Editing a minibinder against an acyl-CoA thioester hydrolase

The target is an acyl-CoA thioester hydrolase from Alteromonadaceae.

Target sequence: MIKQNTLYKEHLHTLNWLHPKPFVCEWEIQSTHIDHYQHTNNIAYLTRLEKLAWEHSASLGLCFTDYQQLDRAMAITQHELNYHLASHVGDKLMCATWILNCDKKLRLSRQFQYINAVSGRTIFSAKTHFVCVSLRTGMPKKMPEIFQNIYGNAAVTV

Starting binder sequence: MRRLRISVSIRVTPSEEREGHYNVIVRPRYSYSPSSSGSSVLRLFYLAFEEAKKALSKVDLRY

Nothing here is measured; every structure and outcome is a computed prediction.

What happens with D60I+R62M, in the binder's tail? The starting design, our baseline, has no reliable placement on the target, so neither old residue has contacts to inspect. Computed binding goes down. The candidate also lacks a dependable pose, leaving the drop unexplained.

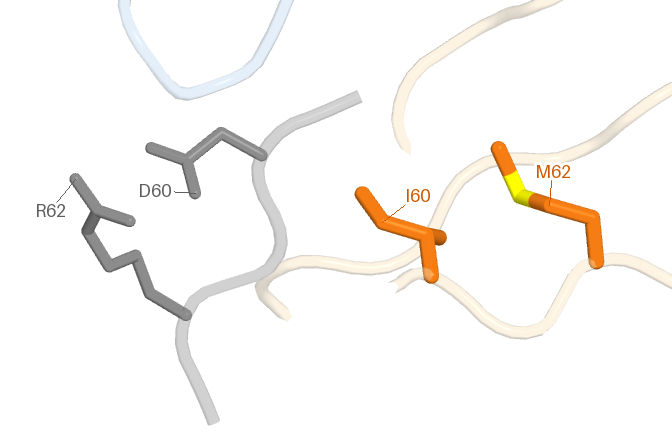
D60I+R62M, with no target residue near enough to draw; close-ups show old side chains in gray, new ones in orange and target residues in blue. Throughout, dashed lines are the polar contacts of just the one model drawn; a bond that most other predictions lack is treated as absent in the text.

How does L42E+L56H fare, making two leucines of the binder's helix polar? The pair is predicted to impair binding. Losing hydrophobic surface could matter, but there is still no trustworthy complex in which to check.

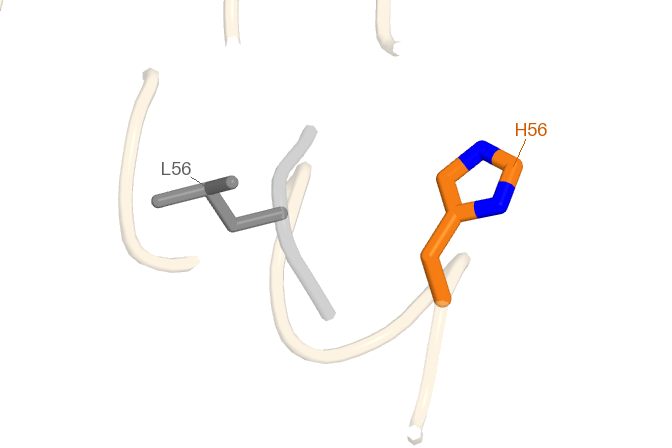
L56H, with no target residue in drawing range.

What about L56K+D60S, which adds a positive charge to the helix and takes a negative one from the tail? It is predicted to be harmful. The binder's placement stays uncertain, so contacts offer no reason.

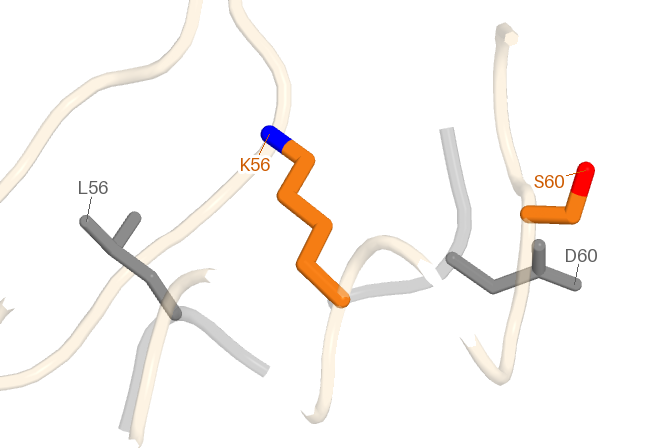
L56K+D60S, with no target residue close enough to show.

Does R29I+L61Y help or hurt, with isoleucine in the binder's second strand and tyrosine in its tail? Computed binding falls, again without an interpretable interface. The starting design remains the baseline.

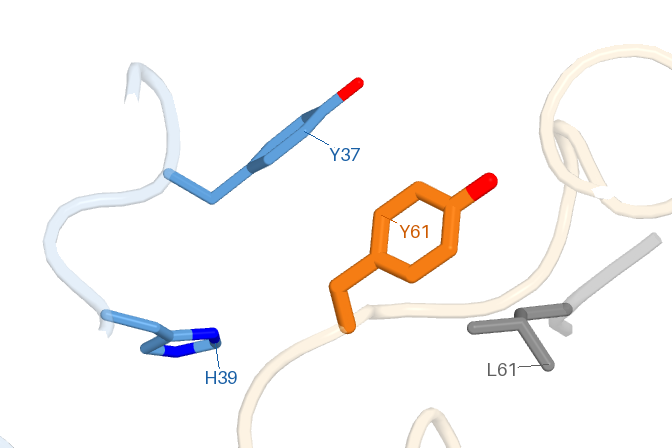
L61Y, shown with target Y37 and H39.

What follows from P28I+G38S, which replaces a second-strand proline and a loop glycine, neither with established contacts? The pair is predicted to improve binding greatly, and both edits enter the baseline. The binder now has a credible pose, with the backbone of its I28 hydrogen-bonded to that of target H79. Proline lacks a backbone NH and fits poorly in a sheet, so removing it plausibly lets the two strands pair. Binder S38 makes no lasting contact, though its contribution cannot be separated out.

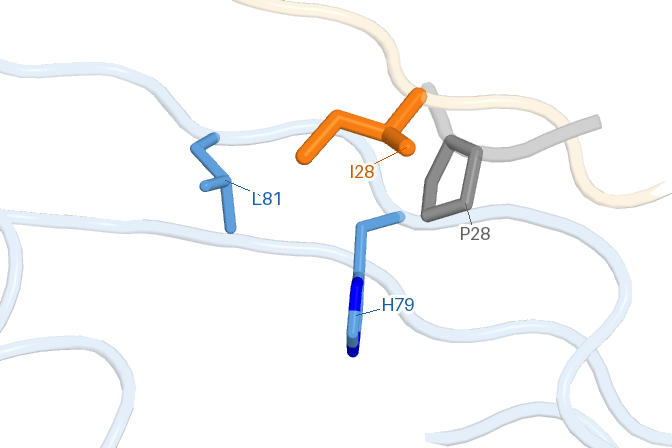
P28I, shown with target H79 and L81.

Binder F49, in the helix, now rests against target L46 and E50, while binder L61, in the tail, lies against target N42 and Y83. What does F49V+L61M do? It is predicted to impair binding. The methionine keeps both partners, but the valine only grazes target E50. Valine is probably too short to fill the ring's space, although either edit could contribute.

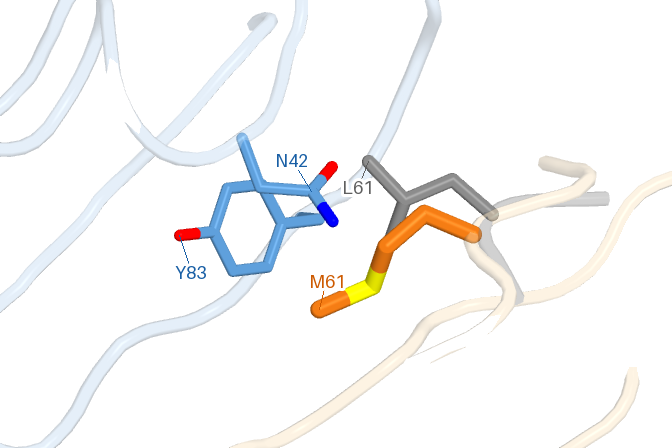
L61M beside target N42 and Y83.

Binder N23, in the second strand, only brushes target Y83 and H84, and binder E51, in the helix, has no regular partner. How does N23T+E51L turn out? Computed binding goes up, and both edits are carried forward. Binder T23 packs against target N82 and H84 and hydrogen-bonds to the latter, while binder L51 stays unengaged. In a nearby loop, binder E17 gains packing with target H84 and L85 and a hydrogen bond to the backbone of target T122. Threonine suits strands and may steady this end of the interface, but neither edit is tested alone.

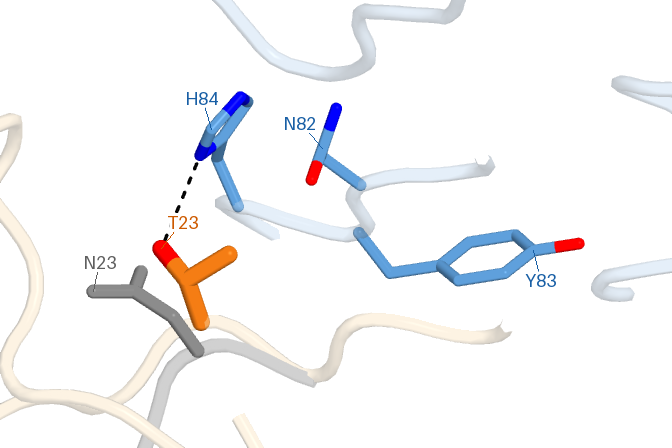
N23T beside target N82, Y83 and H84.

Binder R27, in the second strand, lies against target E80 and forms a salt bridge with it; the binder's terminal Y63 has no stable contact. What is the effect of R27N+Y63R? Computed binding drops sharply. Binder N27 hydrogen-bonds to target Q78 instead, and the new arginine finds no partner. The binder shifts, gaining some strand contacts but losing those of its E17 with target H84, L85 and T122. Neutral asparagine cannot replace the charge pair, which may account for part of the loss.

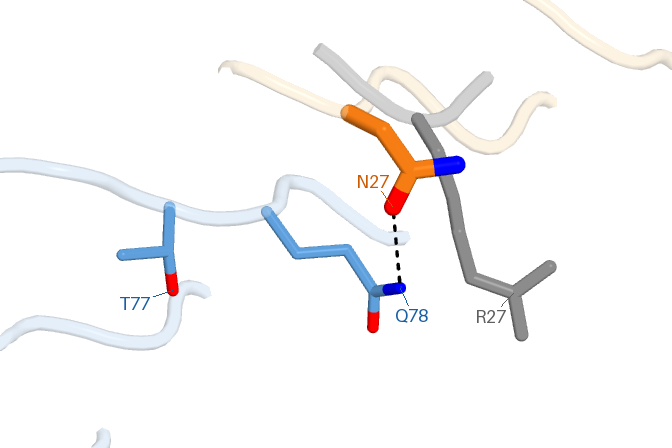
R27N, shown with target T77 and Q78.

Further along that strand, binder Y32 touches target A75 and hydrogen-bonds to the backbone of target I76. What would you expect of Y32F+Y63R? It is predicted to be very harmful. Neither new residue holds a contact, and binder R27 loses its packing against target E80. The hydroxyl that phenylalanine lacks may be what anchors the ring, though Y63R clouds the comparison.

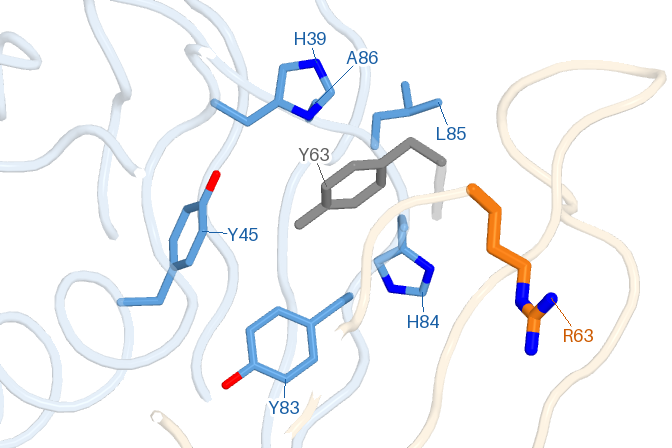
Y63R, shown with target H39, Y45 and Y83 through A86.

And E19P+Y63R, at two binder loop positions that make no consistent contact with the target? The candidate is predicted to impair binding severely and can no longer be placed reliably. No direct contact of either old residue explains this. Proline might distort its loop, or the arginine might carry its own cost.

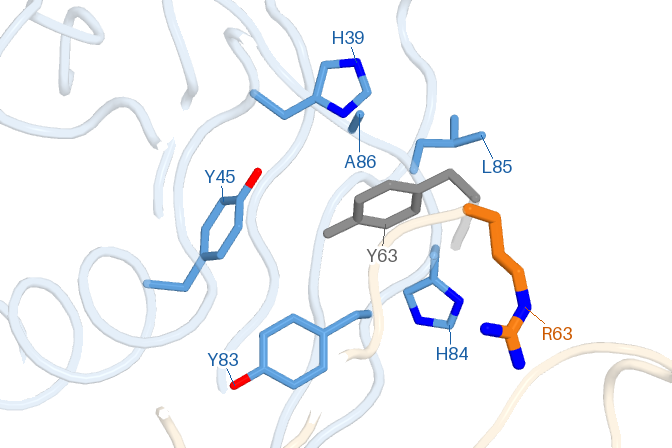
Y63R in this candidate, with target H39, Y45 and Y83 through A86.

Binder E17 nestles against target H84, L85 and T122, and binder I28 pairs its backbone with target H79. Where does E17Q+I28R lead? Computed binding goes far down. Binder Q17 disengages, while binder R28 forms a salt bridge with target E50, packs against target I76 and T77, and bonds to the backbone of T77. The pose moves, and binder R18 and T23 lose contacts even as others form. A new salt bridge apparently cannot make up for a displaced strand and loop.

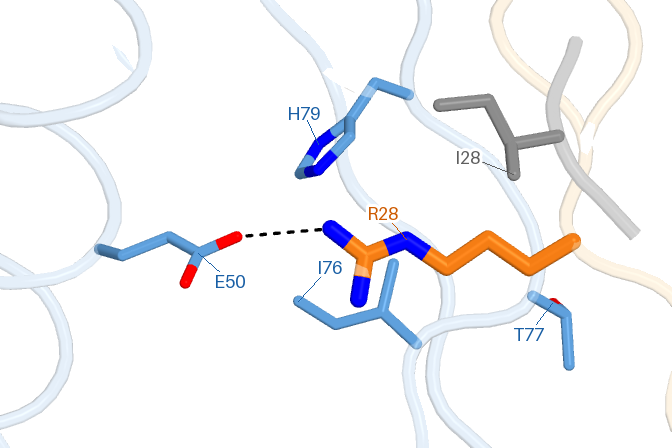
I28R among target E50, I76, T77 and H79.

What comes of S36V+Y63R, given that binder S36 also sits in a loop without a steady partner? The pair is predicted to be strongly harmful. Binder V36 just reaches target R136 and T137, and the arginine remains free. The binder changes position, and its E17 loses its hold. The slight new contact explains little, and the recurrence of Y63R in large losses makes that edit a suspect.

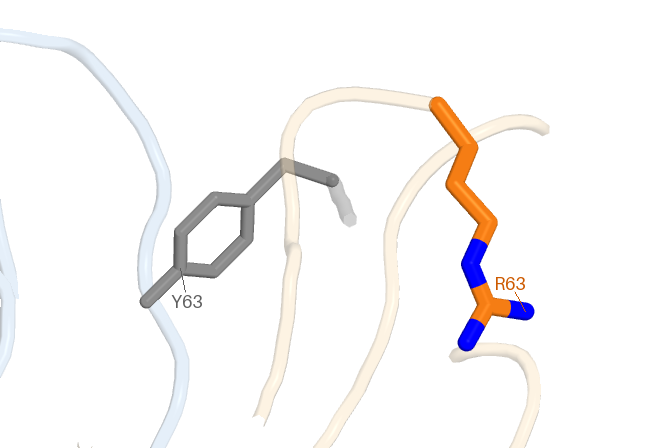
Y63R, with no target residue near enough to appear.

In the helix, binder F45 covers target A73, M74 and A75; in the tail, binder D60 lightly touches target Y37. How does binding respond to F45Y+D60E? It is predicted to suffer greatly. Binder Y45 now meets target A75 and V133, binder E60 still only skims target Y37, and binder R27 loses its salt bridge and packing with target E80. An added hydroxyl may fit poorly on this nonpolar patch, although the tail edit could share the blame.

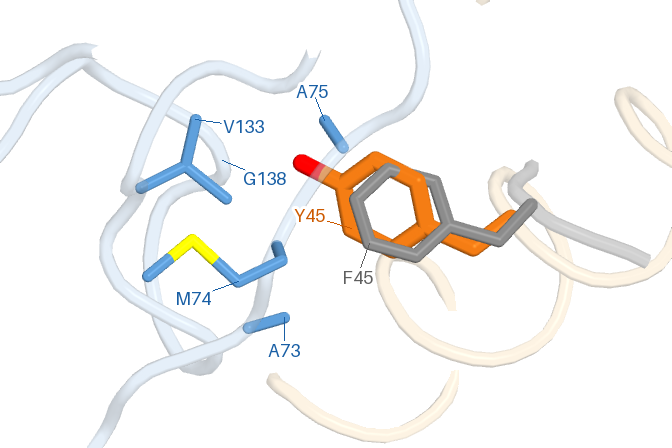
F45Y with target A73, M74, A75, V133 and G138.

What if the same ring gives way to a flexible side chain, in F45M+Y63R? Computed binding falls steeply. Binder M45 retains target A73 and A75 but not M74, and the arginine has no steady contact. The pose shifts and binder E17 comes loose. Both replacements at position 45 are consistent with a preference for a flat, nonpolar ring, but neither is isolated.

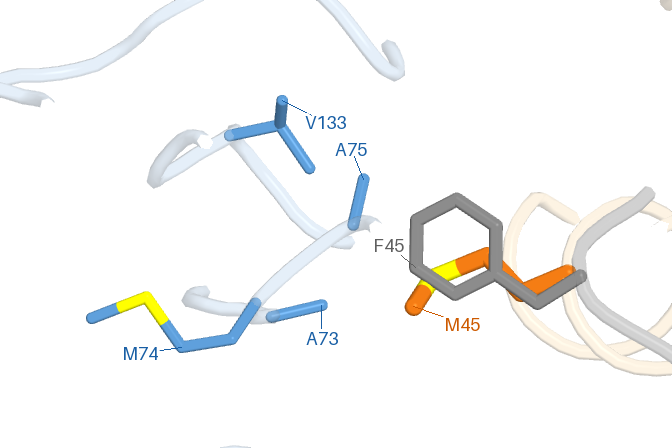
F45M with target A73, M74, A75 and V133.

Binder L56, in the helix, fits against target L46 and L81 and hydrogen-bonds through its backbone to target N42, while binder R27 pairs with target E80. What does R27K+L56Y bring? It is predicted to impair binding by a wide margin. Binder K27 touches target E80 without a salt bridge. Binder Y56 moves onto target N42, I43 and Y83, hydrogen-bonding to the last. Binder L42 also loses target F64, and binder F45 loses target M74. The bulkier tyrosine may unsettle the helix, and lysine may lack arginine's reach and geometry.

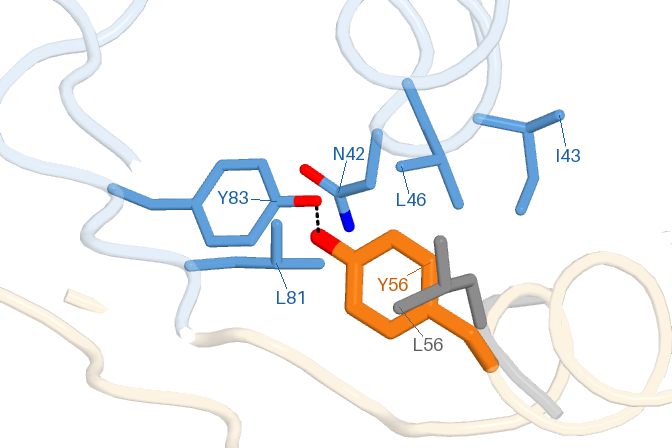
L56Y among target N42, I43, L46, L81 and Y83.

In the second strand, binder T23 engages target N82 and H84, and binder I25 grazes target E80, L81 and N82. Which way does T23N+I25V go? Computed binding goes down, so the baseline stands. Binder V25 keeps the same light contacts. Binder N23 still hydrogen-bonds to target H84 but loses its packing, and the contacts binder E17 gained earlier vanish. This mirrors N23T+E51L and suggests that threonine supports the loop, though I25V prevents a clean test.

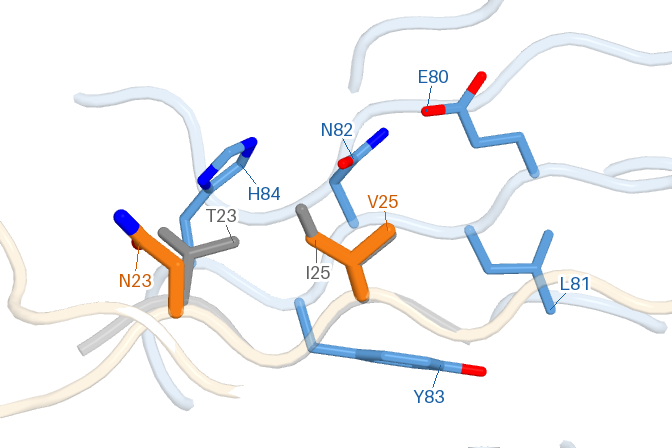
T23N+I25V alongside target E80 through H84.

The best design overall carries N23T+P28I+G38S+E51L. Its interface is confidently modelled, and it is predicted to bind far better than the start.

Final binder sequence: MRRLRISVSIRVTPSEEREGHYTVIVRIRYSYSPSSSSSSVLRLFYLAFELAKKALSKVDLRY

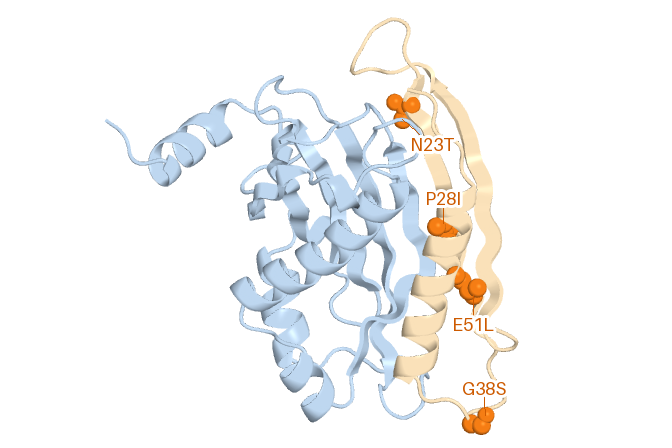
The final complex, with the target pale blue, the binder pale orange and side chains that differ from the start as orange spheres.

The predictions favor a binder that lays a strand alongside the target's own, with the backbones of binder V24, V26, I28 and Y30 bonding to target Y83, L81, H79 and T77, respectively. On that binder strand they favor threonine at 23 against target N82 and H84, arginine at 27 for target E80, and tyrosine at 32 for the backbone of target I76. Glutamate at binder position 17 extends the interface to target L85 and T122.

The favored helix presents nonpolar side chains: binder V41 and L42 at target L135, binder F45 over target A73 to A75, binder F49 at target L46 and E50, and binder L56 at target L46 and L81. Since every edit comes paired, individual preferences remain inferences. Within that limit, the predictions argue against proline or arginine at binder position 28, against resizing the helix's contact residues or making them polar, and possibly against arginine at 63. Even conservative swaps deserve caution when they remove a hydrogen bond or salt bridge.